The target is a DUF3558 domain-containing protein from unclassified Streptomyces, and the sequence shown may be only one domain of it.

Target: MLGGAVVVLGMGAGGWYLYAGDDGYRMDGAVCQEPGLPAVTRTVGDLRLDDGPEERPDSGTGQHTCTYSALTGTGDAVKDVSVVVRIRIRQEGAAQDSGGLMAPPESRRVPVDGVGEKAYTVSAFGNGYQGLVVLDRNAAVTVEVTGRTVQGSLDLSTARPAMIDDARGLLAALEG

Starting binder: SDEEKLIKAPWEVNNLVDELAKKGKLSIEQMVAGGKFLKKIMASQEGFEELQEAYKKYKALLEA

Predicted structure:
């Protein structure tokens, strides 16, 4: 009974102490895998890692960006697909949605269940761009896929479930 | 602000690319250069001086 009022008062503002003992995402080792993103790879073609991982020394914030490409087909049937993964892990506190998706700012965010605490997708440019944001504990994961041919943007709507599957795998790999 | 205009600029360039493609005027070289530029945009959330130079170069390539 003596601690009951303190516990009640802590619920409104006390979120910070509730996460301190179990906030476990960590960037260990190589964050940008090759082959990485197995579900996206099966959907868009073999991904090559172009760049990453990258540390940001200026703030203590752990951020890594992985850039991939798949160039498949020949002649006028060549497809060029680009994939960018951003992973931000805060030393303390819940992940924040920092924005910065390539899609127009008015694009509709479609909530996704079953990956992280919060997640949404964005489609733009006639399905030629698919963005995914996942927030879970201290980690924010962003996956962006875009593609085109010489005839214009690809329809990448089928990549959306693959992006979700691979984001789920990324979170599992980050679990400490 | 300049950051708001830059955020809007990438999808305007996609409209130009789509117009060239519909007219059969998008080369494979332009297509691949577009992919590289879009990866740079998607990877670079906060630094915009380097991004502005890359944007200007890519836009000039599309308009040449």
């Amino acid at each position: 009974m003596l601690g009951g009022a303190v516990v009640v008062l802590g619920m409104g503002a006390g979120g910070w102490y509730l996460y301190a003992g179990d906030d476990g995402y960590r960037m260990d080792g190589a964050v940008c895998q090759e082959p990485g993103l197995p579900a996206v790879t099966r959907t868009v073609g073999d991904l090559r890692l172009d760049d990453g991982p990258e540390e940001r020394p200026d703030s203590g914030t752990g951020q890594h960006t992985c850039t991939y490409s798949a160039l498949t087909g020949t002649g006028d049937a060549v497809k060029d697909v680009s994939v960018v993964v951003r992973i931000r892990i805060r030393q303390e506190g819940a992940a924040q949605d920092s924005g910065g998706l390539m899609a127009p700012p008015e694009s509709r965010r479609v909530p996704v269940d079953g990956v992280g605490e919060k997640a949404y997708t964005v489609s733009a440019f006639g399905n030629g761009y698919q963005g995914l944001v996942v927030l879970d504990r201290n980690a924010a994961v962003t996956v962006e896929v875009t593609g085109r041919t010489v005839q214009g943007s690809l329809d990448l709507s089928t990549a959306r479930p693959a992006m979700i599957d691979d984001a789920r795998g990324l979170l599992a790999a980050l679990e400490g | 602000s300049d950051e708001e205009k830059l955020i809007k600029a990438p999808w305007e360039v996609n409209n130009l690319v789509d117009e060239l493609a519909k007219k059969g005027k998008l080369s494979i070289e332009q297509m691949v250069a577009g992919g590289k530029f879009l990866k740079k945009i998607m990877a670079s959330q906060e630094g915009f001086e380097e991004l502005q130079e890359a944007y200007k170069k890519y836009k000039a390539l599309l308009e040449a």

Everything below is computed, not measured: a structure prediction model supplies the poses, and its interface score, not an assay, decides how each design fares.

The first step takes the starting binder as the reference, the design each new variant is compared with. What happens with Lys39→Thr, which swaps a long positive side chain in the binder's second helix for a short hydroxyl one?

Prediction: binding is essentially unchanged, so the reference stays. Lys39 forms a salt bridge with the target's Asp50 and lies against Thr67, Ser82 and Val84. Thr39 gives up the salt bridge but still touches Thr67 and Val84 and hydrogen-bonds to Ser82. That retained polar contact may offset the lost charge pairing.

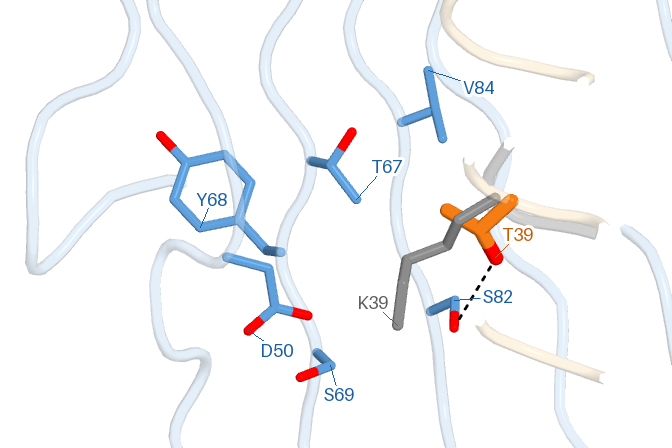
Lys39→Thr on the binder, with the target's Asp50, Thr67, Tyr68, Ser69, Ser82 and Val84; the old side chain is gray, the new one orange and the target's residues blue. These views use one predicted model apiece and draw its polar contacts as dashes; the text goes by what most predictions agree on, which may be fewer bonds.

Next, the same reference receives Ala21→Tyr, near the end of the first helix. How does a large aromatic ring fare there?

Prediction: a large loss in silico, and the reference stays. Ala21 rests against the target's Gln151, whereas the model cannot place the Tyr21 variant with confidence. The ring may simply be too bulky for this spot, though without a reliable pose that remains a guess.

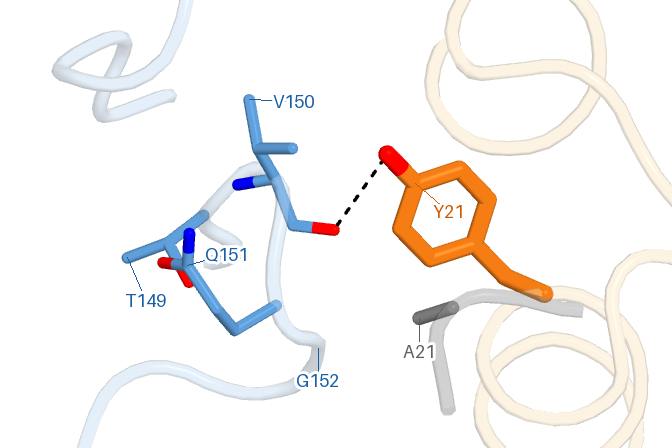
Ala21→Tyr on the binder, beside the target's Thr149, Val150, Gln151 and Gly152.

This step tests Ser44→Glu, at the end of the second helix. What does a negative charge do here?

Prediction: it outperforms the reference and replaces it. Ser44 only grazes the target's Arg86, and Glu44 has no lasting contact of its own. Elsewhere, binder Trp11 gains Pro105 and Asp18 gains a hydrogen bond to Ser153, while Leu38 loses Thr146. The contacts do not clearly explain the gain.

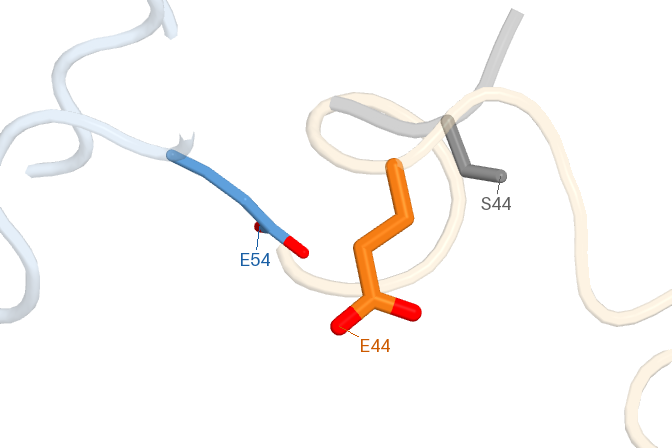
Ser44→Glu on the binder, with the target's Glu54.

Now the reference carries Glu44. What follows from Leu20→Ala, a trimmed side chain in the first helix?

Prediction: no real change, so Leu20 stays in the reference. Neither Leu20 nor Ala20 holds a lasting contact with the target, which fits the flat result. One contact between binder Ile28 and the target's Gly75 disappears, without visible cost.

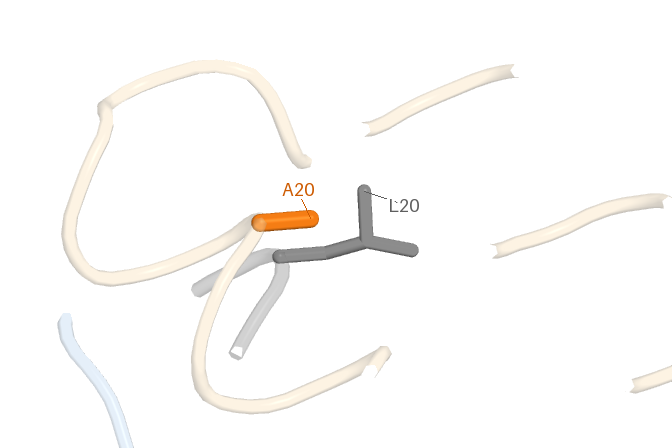
Leu20→Ala on the binder, with no target residue close enough to be drawn.

Three substitutions arrive together: Asp18→Asn/Leu20→Ala in the first helix and Gln30→Glu in the second. How does the trio compare?

Prediction: it outperforms the reference by a wide margin and takes its place. Asp18 has a salt bridge with the target's Arg148 and a hydrogen bond to Ser153. Asn18 instead hydrogen-bonds to Arg148 and to the backbone of Gly147, and lies against Arg148, Gly152 and Ser153. Positions 20 and 30 make no lasting contact before or after. Asn18's broader contacts may help, but the trio was not separated, so no single substitution earns the credit.

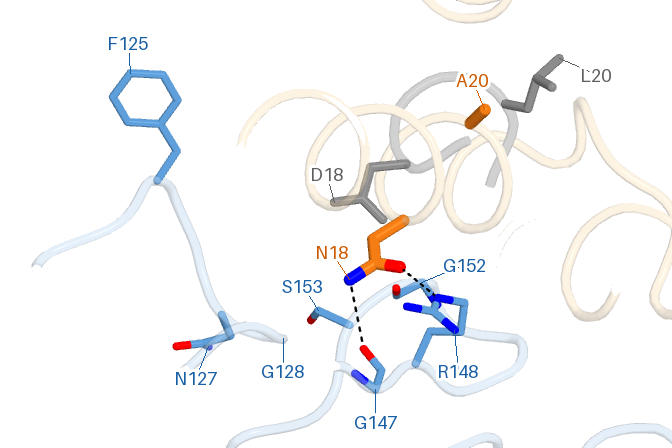
Asp18→Asn/Leu20→Ala on the binder, with the target's Phe125, Asn127, Gly128, Gly147, Arg148, Gly152 and Ser153.

With Asn18, Ala20, Glu30 and Glu44 now in the reference, what does Asn14→Asp do, one turn earlier in the first helix?

Prediction: binding is reduced, and Asn14 stays. Asn14 hydrogen-bonds to the target's Arg148 and to the backbone of Gly128, and touches Thr146. Asp14 makes a salt bridge with Arg148 but loses the other two. A charge pair with Arg148 apparently does not make up for that wider set of contacts.

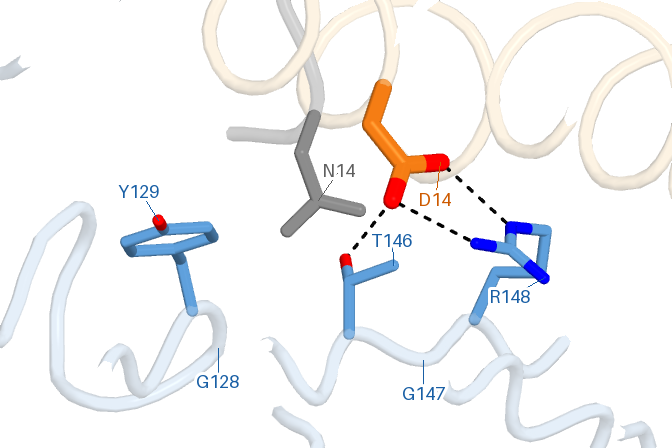
Asn14→Asp on the binder, with the target's Gly128, Tyr129, Thr146, Gly147 and Arg148.

Another trio follows: Asn18→Asp in the first helix, Ile28→Ala in the second and Phe48→Arg in the third. Where does it land?

Prediction: far below the reference, which is kept. Asp18 retains only a hydrogen bond to the target's Ser153, losing Asn18's contacts with Gly147, Arg148 and Gly152. Ala28 merely brushes Gly75 and Val150, where Ile28 also covers Val78. Arg48 loses Phe48's contact with Leu101. Losing greasy surface at 28 and 48 could contribute, but the shares cannot be divided.

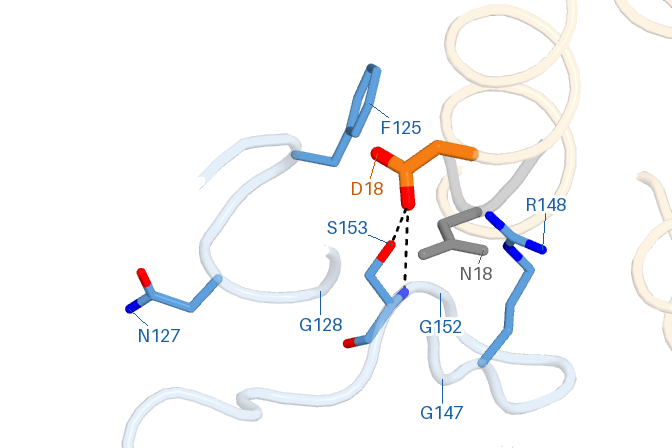
Asn18→Asp on the binder, with the target's Phe125, Asn127, Gly128, Gly147, Arg148, Gly152 and Ser153.

Does the second helix accept Ala43→Asn, a somewhat larger and polar side chain?

Prediction: it underperforms by a large margin, and Ala43 remains. Ala43 sits against the target's Val84, while Asn43 meets Thr65 and Thr67 instead. Farther away, binder Asn14 loses its hydrogen bond to the backbone of Gly128. Putting a polar group in place of a small nonpolar one beside a valine is a plausible cause.

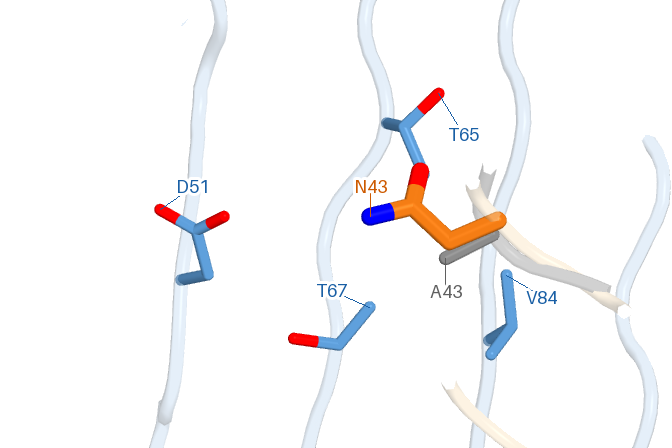
Ala43→Asn on the binder, with the target's Asp51, Thr65, Thr67 and Val84.

Consider Ala9→Leu, early in the first helix. What does the added greasy bulk bring?

Prediction: a large loss, so Ala9 stays. Ala9 touches the target's Met102, but Leu9 ends with no lasting contact. Binder Pro10 also loses Leu101, and Asn14 loses Gly128 and Thr146. The extra size may disturb how this helix settles on the target.

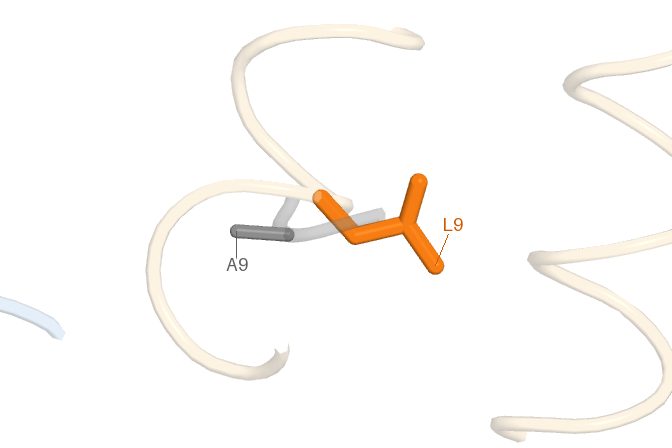
Ala9→Leu, with the old binder laid onto the new pose and no target residue close enough to be drawn.

Position 39 returns, this time as Lys39→Val. How does a nonpolar, branched side chain do in the current reference?

Prediction: much worse in silico, and Lys39 is kept. Lys39 pairs with the target's Asp50, hydrogen-bonds to Ser69 and touches Thr67 and Ser82. Val39 keeps only the last two, and the whole pose shifts. Unlike the Thr39 tried earlier, valine's side chain cannot hydrogen-bond, which may explain the different outcomes, although the two were tested in different references.

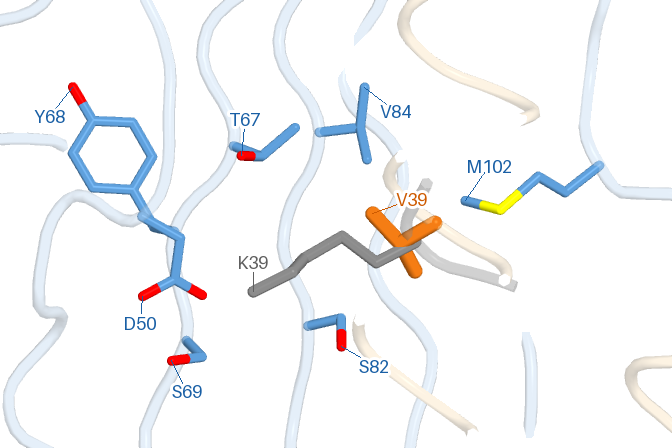
Lys39→Val on the binder, with the target's Asp50, Thr67, Tyr68, Ser69, Ser82, Val84 and Met102.

What if the first helix's large aromatic residue becomes acidic, as in Trp11→Glu?

Prediction: binding is about unchanged, and the reference keeps Trp11. Trp11 lies against the target's Pro104 and Tyr129. Glu11 still reaches both and adds Ala124, so the preserved contacts may account for the tie.

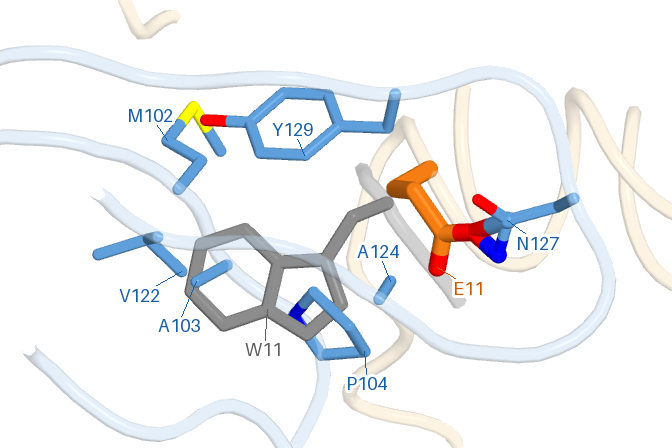
Trp11→Glu on the binder, with the target's Met102, Ala103, Pro104, Val122, Ala124, Asn127 and Tyr129.

The next combination is Lys8→Leu/Asn18→Gln in the first helix and Glu46→Ile in the loop after the second. How do they perform together?

Prediction: far worse than the reference, which stands. Gln18 only skims the target's Phe125 and Ser153, losing Asn18's hydrogen bonds to Arg148 and the backbone of Gly147. Positions 8 and 46 had only faint contacts, with Met102 and Leu101, and lose them. The weakened contacts at 18 are suggestive, but the combination hides which substitution matters most.

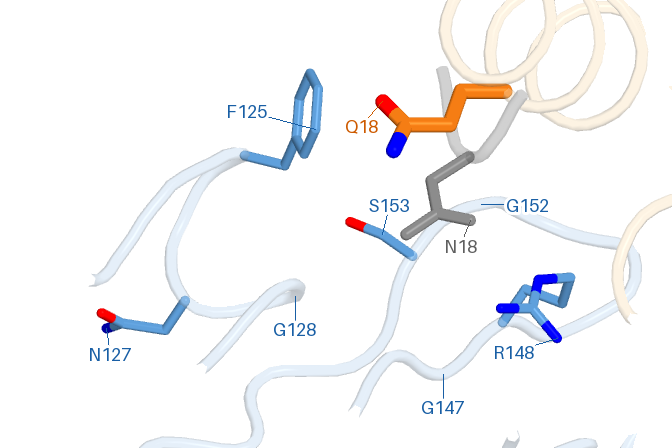
Asn18→Gln on the binder, with the target's Phe125, Asn127, Gly128, Gly147, Arg148, Gly152 and Ser153.

How does Met42→Ser, a shorter and more polar residue in the second helix, compare?

Prediction: roughly level, so Met42 remains. Met42 touches the target's Val84, Glu144 and Thr146, and its backbone hydrogen-bonds to Arg86. Ser42 keeps Val84 and gains a hydrogen bond to Glu144, losing the rest. That new polar contact may balance the missing greasy surface.

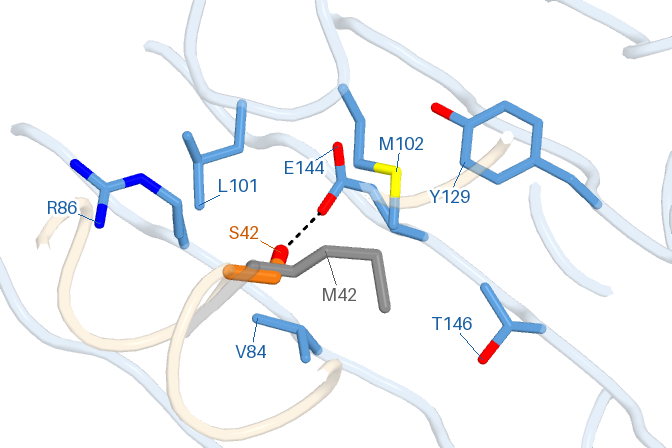
Met42→Ser on the binder, with the target's Val84, Arg86, Leu101, Met102, Tyr129, Glu144 and Thr146.

What becomes of the second helix when Gly35→Arg adds a long, charged side chain?

Prediction: a large loss, and Gly35 stays. Gly35 lies close to the target's Asp80, Ser82 and Arg148, with only light contact. The model gives no trustworthy placement for Arg35. Its bulk is a likely problem where glycine has no side chain at all.

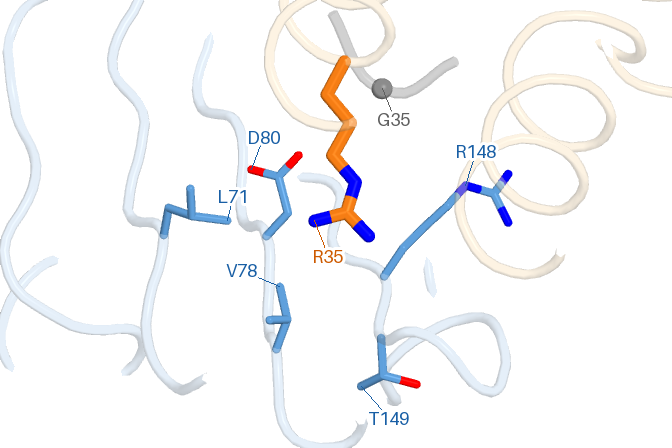
Gly35→Arg on the binder, with the target's Leu71, Val78, Asp80, Arg148 and Thr149.

Position 11 comes up again with Trp11→Phe, one aromatic for a smaller one. Does it hold?

Prediction: it underperforms the reference, and Trp11 is retained. Phe11 touches the target's Met102, Ala103 and Pro104 but loses Tyr129, which both Trp11 and Glu11 reach. Asn14 also loses its contacts with Gly128 and Thr146. Keeping Tyr129 may therefore matter more here than being aromatic.

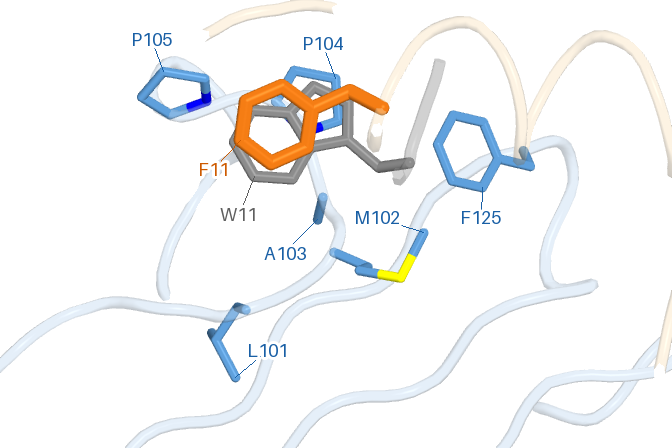
Trp11→Phe, with the old binder laid onto the new pose and the target's Leu101, Met102, Ala103, Pro104, Pro105 and Phe125.

Asn18→Leu/Lys22→Arg in the first helix joins Gln45→Phe in the following loop. What is the combined effect?

Prediction: a large loss, leaving the reference in place. Leu18 touches the target's Phe125, Gly152 and Ser153 but cannot replace Asn18's hydrogen bonds to Arg148 and Gly147. Arg22 weakens the contact with Gln151. Phe45 meets Met102 but drops Arg86, Gly100 and Leu101, including a hydrogen bond to Leu101's backbone. Lost polar contacts at 18 and 45 may both count, yet they cannot be separated.

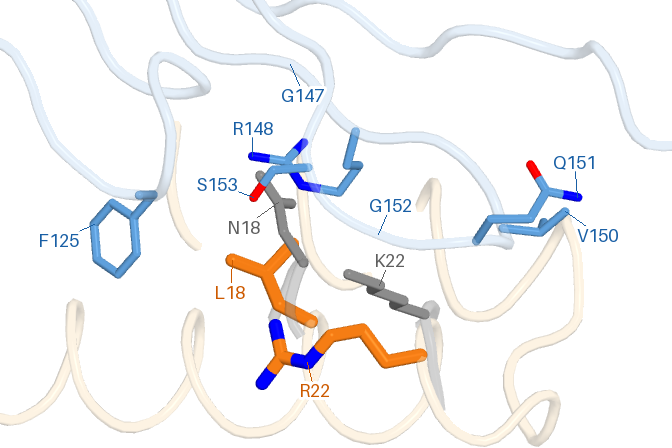
Asn18→Leu/Lys22→Arg on the binder, with the target's Phe125, Gly147, Arg148, Val150, Gln151, Gly152 and Ser153.

This step applies Pro10→Leu in the first helix. What does the flexible greasy side chain do?

Prediction: it outperforms the reference and becomes the new one. Pro10 touches the target's Leu101, while Leu10 moves to Met102, joined there by binder Leu6 and a hydrogen bond from Trp11 to Met102's backbone. Asn14 and Asn18 lose their hydrogen bonds to the backbones of Gly128 and Gly147. More greasy contact around Met102 may outweigh those losses.

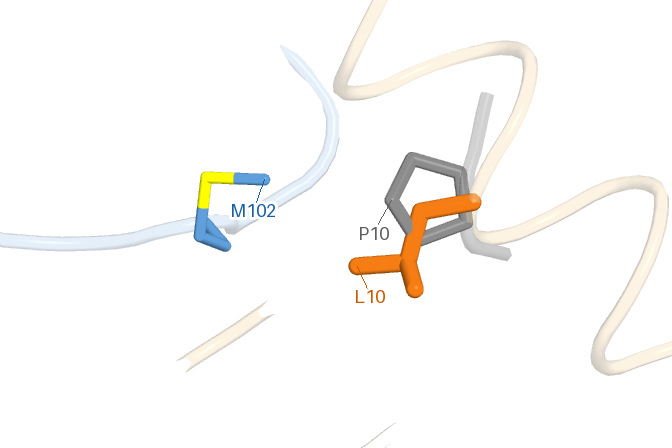
Pro10→Leu, with the old binder laid onto the new pose and the target's Met102.

That last reference is the best design overall, with a large predicted gain over the start. It carries Pro10→Leu/Asp18→Asn/Leu20→Ala/Gln30→Glu/Ser44→Glu.

Final binder: SDEEKLIKALWEVNNLVNEAAKKGKLSIEEMVAGGKFLKKIMAEQEGFEELQEAYKKYKALLEA

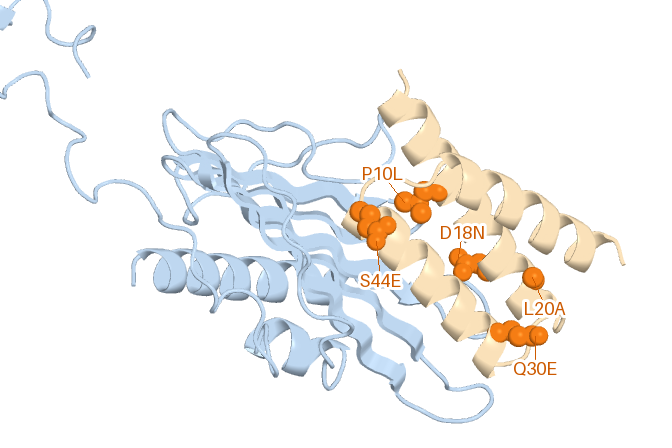
The whole final complex, with the target pale blue, the binder pale orange and the side chains that differ from the start shown as orange spheres.

What does this target want from a binder? Around its Met102, the predictions favor greasy side chains from the first helix: leucine at 10, supported by Leu6 and Ile7, but small alanine at 9. Position 11 is less strict, since tryptophan and glutamate tie while phenylalanine falls behind. Near the target's Arg148, asparagine is favored over aspartate at 14. Asparagine also looks suitable at 18, though every test there came in a combination.

On the second helix, lysine at 39 suits Asp50; threonine matched it in the starting design, but valine did poorly later. Ile28, Met31 and Val32 supply nonpolar contact, while position 42 accepts methionine or serine. Glutamate at 44 is favored for reasons the contacts leave open. The predictions advise against bulk at 9, 21 and 35, and against asparagine at 43, where alanine fits better.